The target is the PH domain of human MCF2L2, a probable guanine nucleotide exchange factor. The site spans several β-strands and the helices and loops beside them, and the binder is a nanobody.

Target sequence: DIGKLGKLLLHGPFSVWTIHKDRYKMKDLIRFKPSQRQIYLFERGIVFCKIRMEPGDQGLSPHYSFKKTMKLMTLSIRQLGRGSHRKFEIASRNGLEKYILQAASKEIRDCWFSEISKLLM

Starting nanobody: EVQLVESGGGLVQPGGSLRLSCAASGFDFGFYSFSWVRQAPGKGLEWVADIVPIFNFTYYVDSVKGRFTISRDNAKKSLYLQMNSLRAEDTAVYYCARNQVFRRGRLYFDHRGQGTLVTVSS

Folding the sequences together gives this model.
Amino acid sequence: DIGKLGKLLLHGPFSVWTIHKDRYKMKDLIRFKPSQRQIYLFERGIVFCKIRMEPGDQGLSPHYSFKKTMKLMTLSIRQLGRGSHRKFEIASRNGLEKYILQAASKEIRDCWFSEISKLLM
Amino acid sequence: EVQLVESGGGLVQPGGSLRLSCAASGFDFGFYSFSWVRQAPGKGLEWVADIVPIFNFTYYVDSVKGRFTISRDNAKKSLYLQMNSLRAEDTAVYYCARNQVFRRGRLYFDHRGQGTLVTVSS
Repeated sequence: DIGKLGKLLLHGPFSVWTIHKDRYKMKDLIRFKPSQRQIYLFERGIVFCKIRMEPGDQGLSPHYSFKKTMKLMTLSIRQLGRGSHRKFEIASRNGLEKYILQAASKEIRDCWFSEISKLLM
Repeated sequence: EVQLVESGGGLVQPGGSLRLSCAASGFDFGFYSFSWVRQAPGKGLEWVADIVPIFNFTYYVDSVKGRFTISRDNAKKSLYLQMNSLRAEDTAVYYCARNQVFRRGRLYFDHRGQGTLVTVSS
């Protein structure tokens, strides 16, 4: 229920890698090819969407698929090393869900990291 | 090639109405947020309104709330601004702008058109 997430603050495109925690199996590996997502930051949550252009009566129309919703109070955020200036990590509190998000630029990454960090304080 | 072309400006008396249009081409229109921004003579750019693709959320600067309506038609790849109850202070060149990333109420766009002049004068 998006209405319970508060006001929309930011949205934009990201490349997203899903990190799975298995001991020593291939599932510990970051996916080789990221997923493309539109991410919406609300006051209390983050929504991951995929947009597809589909045929309609007057040409292509956008279709939105909701892929994941995370409540902000249940997650943490972390910057990555210097070679990852467009990326940051979000993770569930229990550590079972981790995503690496890559913004279009460092400036956008900094903007999102700053906004999310403020909301988590 | 990304193109945004505004139209619909003109001379109108205070209290009148105008409808601005923005025709977009060269990109997947439905993926983007758009803004109308304006520049009054001798002043900087001022954000006027945003429209977001998911749920068509709309946001307005306080000075135009209740008077201006932003809308989009994804099939026609067009953005609109209906301006009612126009005032002298609305005189400006109006630009439609494509946002690479939406940040509510901020001038954060990667492309805009050449603009259309709106003059509100008796």

Numbering is sequential along each chain, not by an antibody scheme. At the start, CDR3 lies along target Lys7 to His11, CDR2 covers a hydrophobic patch around target Tyr40 and Phe42, and CDR1 meets target His11, Ile51 and Met53. All structures and outcomes here are computed, not measured. Each step makes one swap in the best design so far, called the parent.

## Step 1: F102W

The F102W variant's affinity is estimated to be higher than the parent's. In CDR3, Phe102 rests against target Leu8, Leu10 and His11, with a backbone hydrogen bond to His11. Tryptophan keeps all of this and reaches Leu9, so its larger ring probably covers the strand better. Binder Arg104 also gains target Leu9, and binder Ile54 gains target Ile51. The swap is kept.

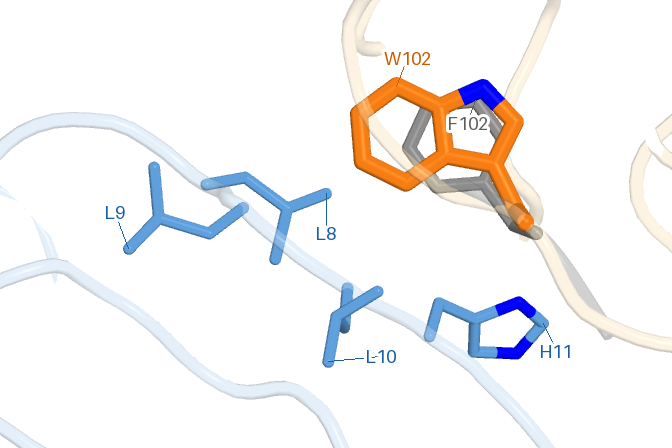
F102W beside target Leu8 to His11, with the old side chain gray, the new one orange and target residues blue. These views use one predicted model apiece and draw its polar contacts as dashes; the text follows the consensus of the predictions, so the two can differ.

## Step 2: S33I

The prediction is that S33I greatly weakens binding. Ser33 in CDR1 touches and hydrogen-bonds to target His11. Isoleucine is bulkier and has no hydroxyl, either of which might matter, but the variant cannot be placed reliably on the target.

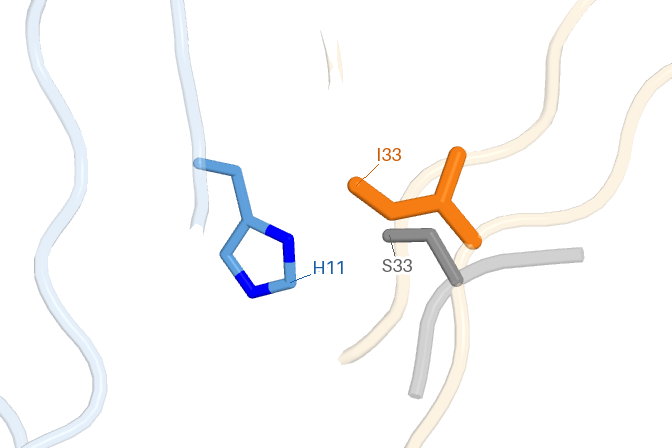
S33I beside target His11.

## Step 3: F57D

With F57D in place, the binder is predicted to underperform the parent. Phe57 in CDR2 sits against target Leu8 and Phe42, whereas aspartate only grazes Leu8. A short, charged side chain likely suits this greasy patch poorly.

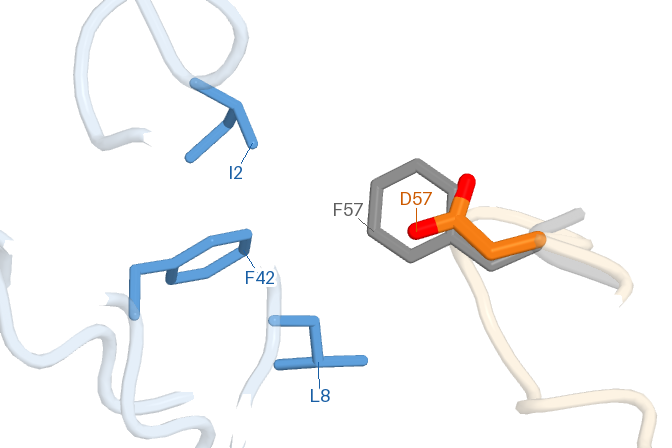
F57D with target Ile2, Leu8 and Phe42.

## Step 4: W102H

W102H yields a binder expected to grip far less firmly than the parent. No dependable bound structure emerges, but histidine's smaller, more polar ring presumably cannot replace tryptophan along target Leu8 to His11.

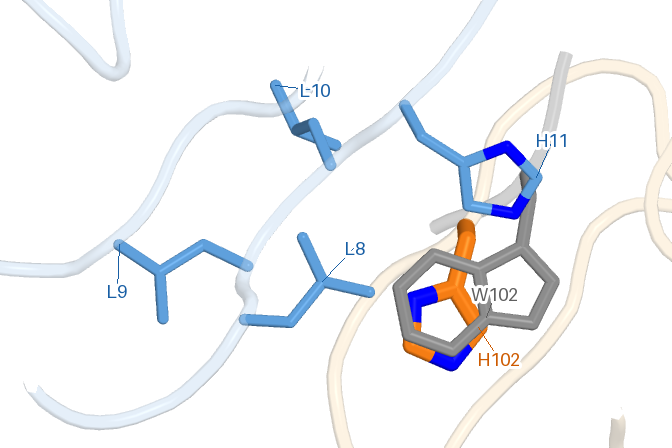
W102H beside target Leu8 to His11.

## Step 5: F55W

The F55W variant's estimated affinity is close to the parent's. Either ring at this CDR2 position touches target Ile2, Tyr40, Phe42 and Phe66. The extra bulk finds no new partner, and binder Val52 and Ile54 lose some packing. Phe55 stays.

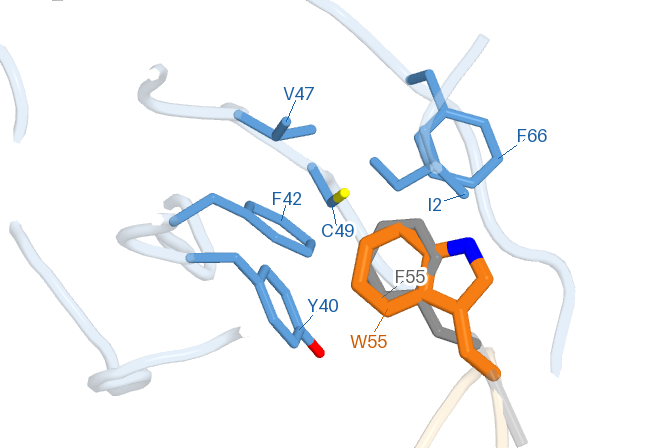
F55W among target Ile2, Tyr40, Phe42 and Phe66.

## Step 6: W102Q

W102Q is predicted to weaken binding sharply. Glutamine offers a flexible, polar side chain where tryptophan lays a broad ring against the target's leucines. Lost hydrophobic packing is a plausible cause, though the modelled complex is too uncertain to show it.

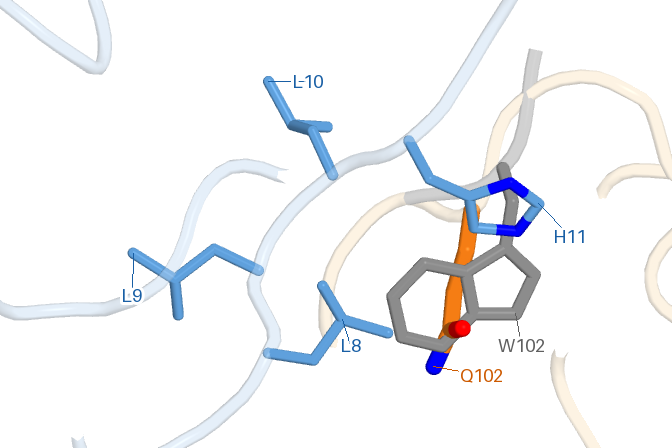
W102Q beside target Leu8 to His11.

## Step 7: Y59T

With Y59T, predicted binding falls far below the parent's. Tyr59 in CDR2 only brushes target Leu8, and the threonine variant has no reliable placement, so the contacts do not explain the loss. The ring may support the binder's own structure.

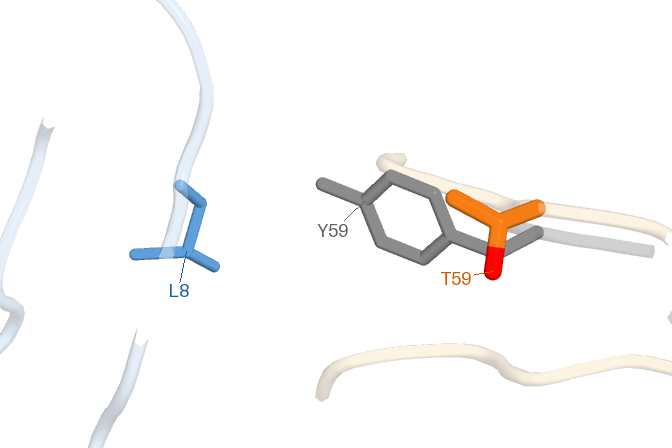
Y59T near target Leu8.

## Step 8: R104T

R104T gives a weaker modelled grip than the parent's. Although close to the like-charged target Lys7, Arg104 in CDR3 lies against Lys7 and Leu9 and hydrogen-bonds to the backbones of Leu8 and Leu9. Threonine makes no lasting contact, and binder Trp102 loses its backbone bond to target His11. This suggests that arginine helps seat the loop.

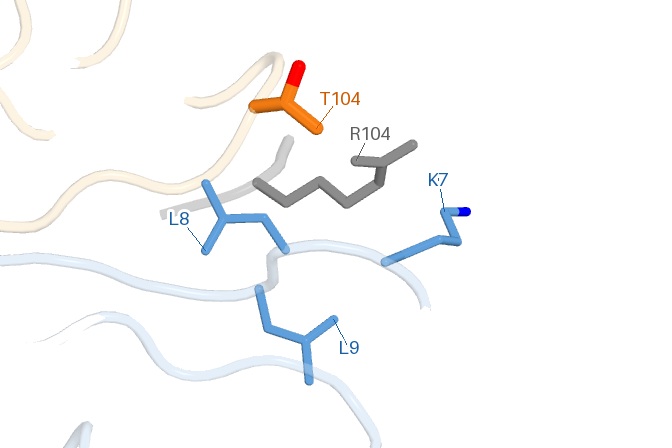
R104T beside target Lys7, Leu8 and Leu9.

## Step 9: V101Y

The V101Y variant's affinity is estimated to be far higher than the parent's. Val101 in CDR3 touches only target Ile108. Tyrosine keeps that contact, extends to Gly12, Pro13, Phe14 and Ala104, and hydrogen-bonds to the backbones of Pro13 and Ala104. Its ring seems to fill unused space between strand and helix while its hydroxyl anchors the tip. Binder Gln100 also gains target Pro13. The swap is carried forward.

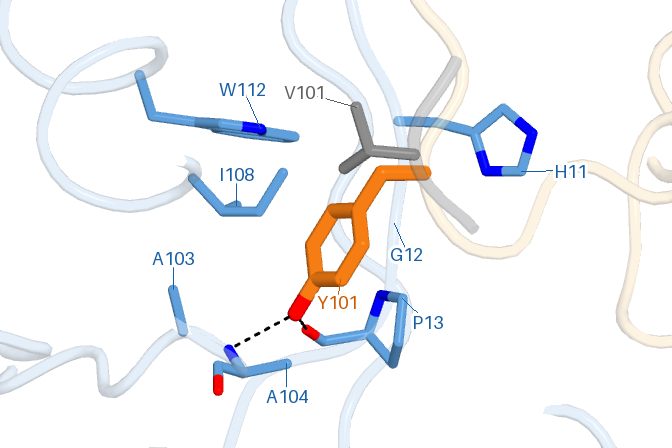
V101Y among target Gly12, Pro13, Ala104, Ile108 and Trp112.

## Step 10: F55Y

The expectation is that F55Y weakens binding. Tyrosine retains target Ile2 and Phe66 but loses Tyr40 and Phe42, and binder Ile54 loses target Cys49. Since the larger tryptophan is tolerated, the likelier problem is a hydroxyl in a hydrophobic patch, rather than size.

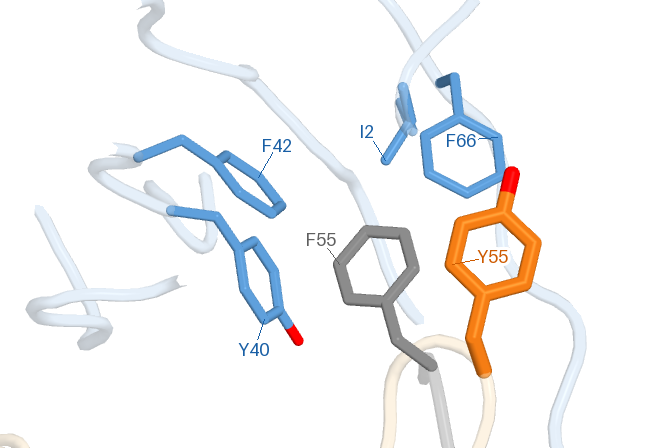
F55Y among target Ile2, Tyr40, Phe42 and Phe66.

## Step 11: W102M

With W102M in place, the binder is predicted to trail the parent badly. Methionine holds target Leu8 and His11 but gives up Leu9 and Leu10, and binder Arg104 loses its bond to the Leu8 backbone. Hydrophobicity without tryptophan's breadth seems insufficient.

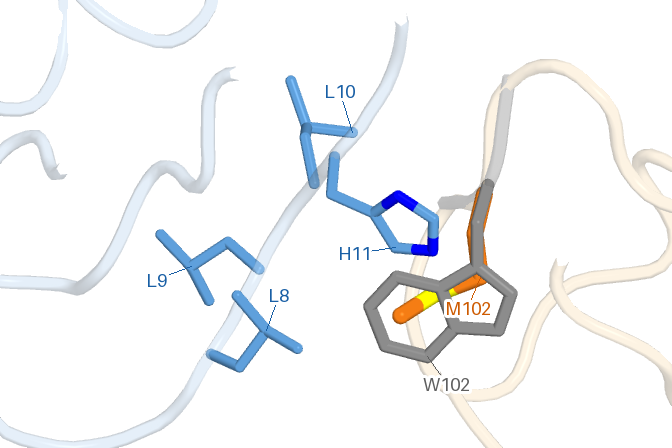
W102M beside target Leu8 to His11.

## Step 12: R104K

R104K yields a binder computed to hold less firmly than the parent. Lysine preserves the charge and the backbone pairing with target Leu9, but loses the packing against Lys7 and Leu9 and the hydrogen bond to Leu8. Arginine apparently supplies more than a positive charge.

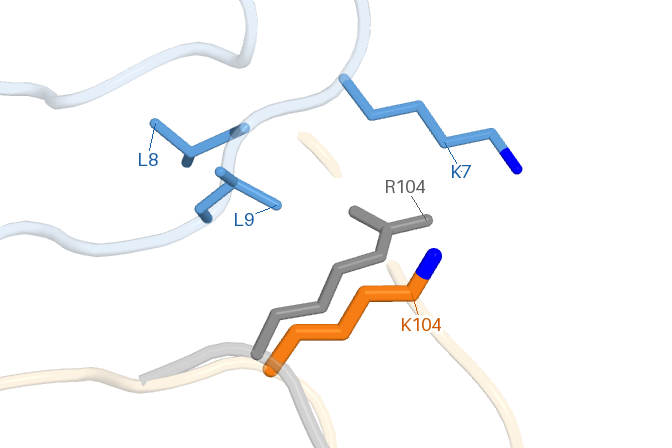
R104K beside target Lys7, Leu8 and Leu9.

## Step 13: R104W

Estimated affinity for R104W is lower than the parent's. Tryptophan keeps the packing against target Lys7 and Leu9, retains the Leu9 backbone bond and removes the like charge. Like threonine and lysine, however, it lacks the hydrogen bond to the Leu8 backbone, which may be arginine's advantage.

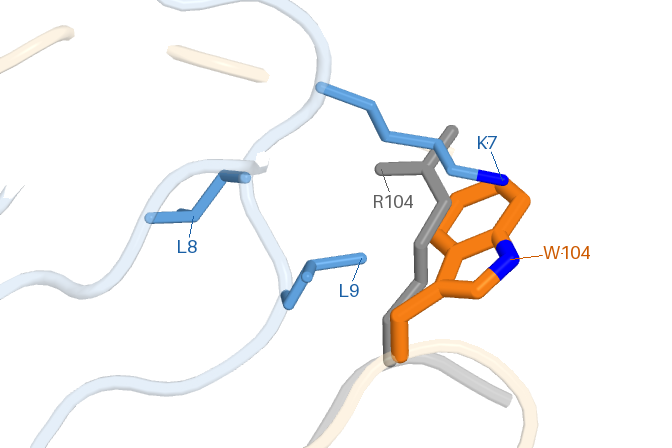
R104W beside target Lys7, Leu8 and Leu9.

## Step 14: G30A

G30A is predicted to strengthen binding. Gly30 in CDR1 only skims target Ile51, Met53 and Tyr64, while alanine settles against Pro62. CDR2 shifts too, making new contacts with target Gln38, Cys49 and Ile2 and shedding others with Phe66 and Phe42, and binder Ser33 loses its hydrogen bond to target His11. The gain may come from the added methyl or from this resettling. The swap is kept.

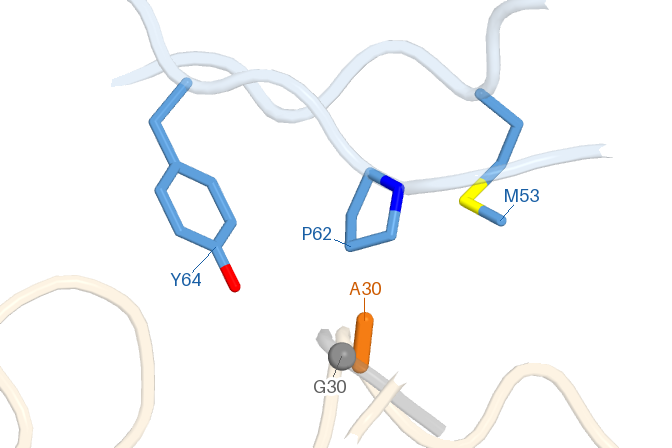
G30A near target Met53, Pro62 and Tyr64.

## Step 15: W102H

With W102H in the updated parent, predicted binding again falls far short. This time the contacts can be read: histidine keeps target His11 and the backbone bond but loses Leu8, Leu9 and Leu10. Binder Arg104 also loosens, suggesting that tryptophan supports its neighbour.

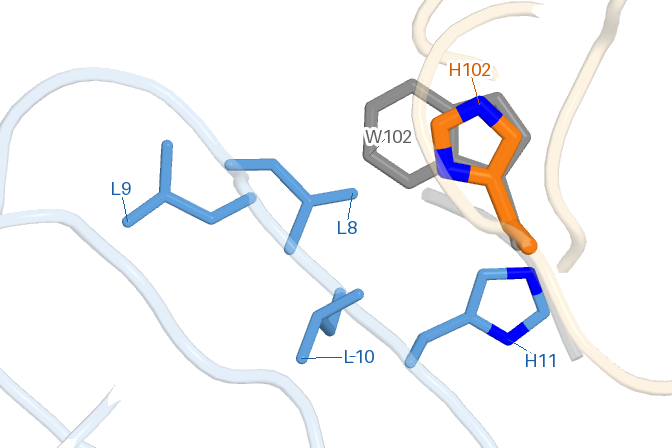
W102H with target Leu8, Leu9, Leu10 and His11.

## Step 16: W102F

W102F yields a much weaker predicted grip than the parent's. Restoring phenylalanine gives up target Leu9, while binder Pro53 loses its backbone hydrogen bond to target Tyr40 and binder Ile54 loses target Gln38 and Ile51. These CDR2 losses may explain why the reversal costs more than the original swap gains.

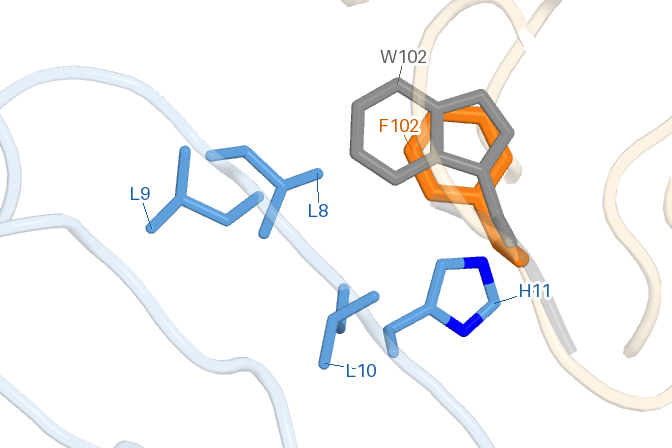
W102F beside target Leu8 to His11.

## Step 17: Y108F

The Y108F variant's affinity is estimated to be about the same as the parent's. Neither ring at this CDR3 position makes persistent contact with the target, so the hydroxyl probably adds little. Binder Tyr108 stays.

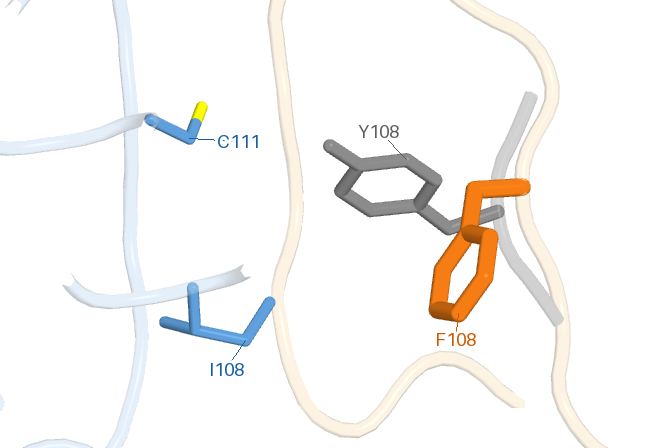
The binder's Y108F with target Ile108 and Cys111.

## Step 18: W102V

The prediction is that W102V weakens binding greatly. Valine touches only target His11, losing the leucines and the backbone bond, and binder Arg104 loses its hydrogen bonds to target Leu8 and Leu9. A small, branched side chain seems unable to hold the loop along the strand.

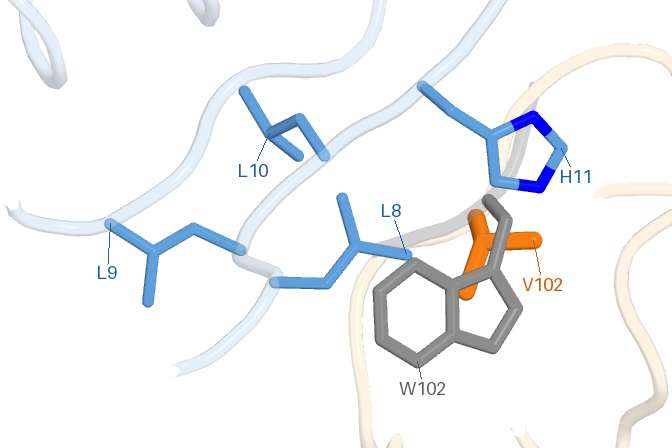
W102V beside target Leu8 to His11.

## What this target wants

The best design carries F102W, V101Y and G30A, and is predicted to bind far better than the starting nanobody.

Final sequence: EVQLVESGGGLVQPGGSLRLSCAASGFDFAFYSFSWVRQAPGKGLEWVADIVPIFNFTYYVDSVKGRFTISRDNAKKSLYLQMNSLRAEDTAVYYCARNQYWRRGRLYFDHRGQGTLVTVSS

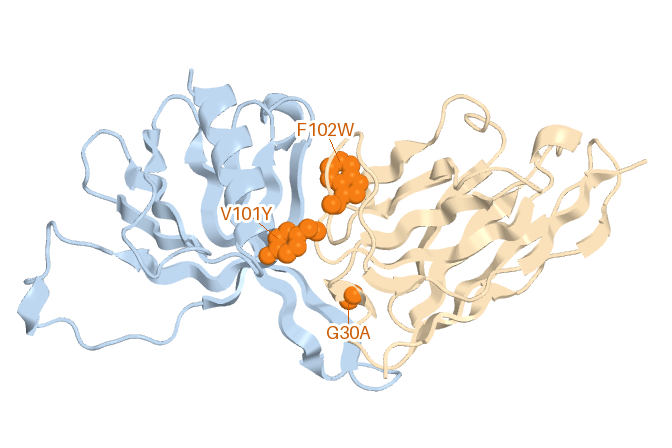
The final complex, with the target pale blue, the binder pale orange and the side chains changed from the start as orange spheres.

The predictions favor a CDR3 paired with the target strand from Leu9 to His11. Binder position 101 does better with tyrosine, which combines packing with hydrogen bonds to the target backbone. Position 102 wants tryptophan, the only residue tried there that spans target Leu8, Leu9, Leu10 and His11. Position 104 prefers arginine, despite the nearby target Lys7. Binder Arg103 forms a salt bridge with target Glu115, though no swap tests it.

In CDR2, the predictions favor hydrophobic rings: phenylalanine or tryptophan at 55 and phenylalanine at 57. They also favor keeping Tyr59, despite its faint contact. In CDR1, they prefer alanine to glycine at 30 and serine to isoleucine at 33.

The predictions argue against smaller or more polar side chains at 102, a hydroxyl at 55, aspartate at 57, and treating lysine as a stand-in for arginine at 104.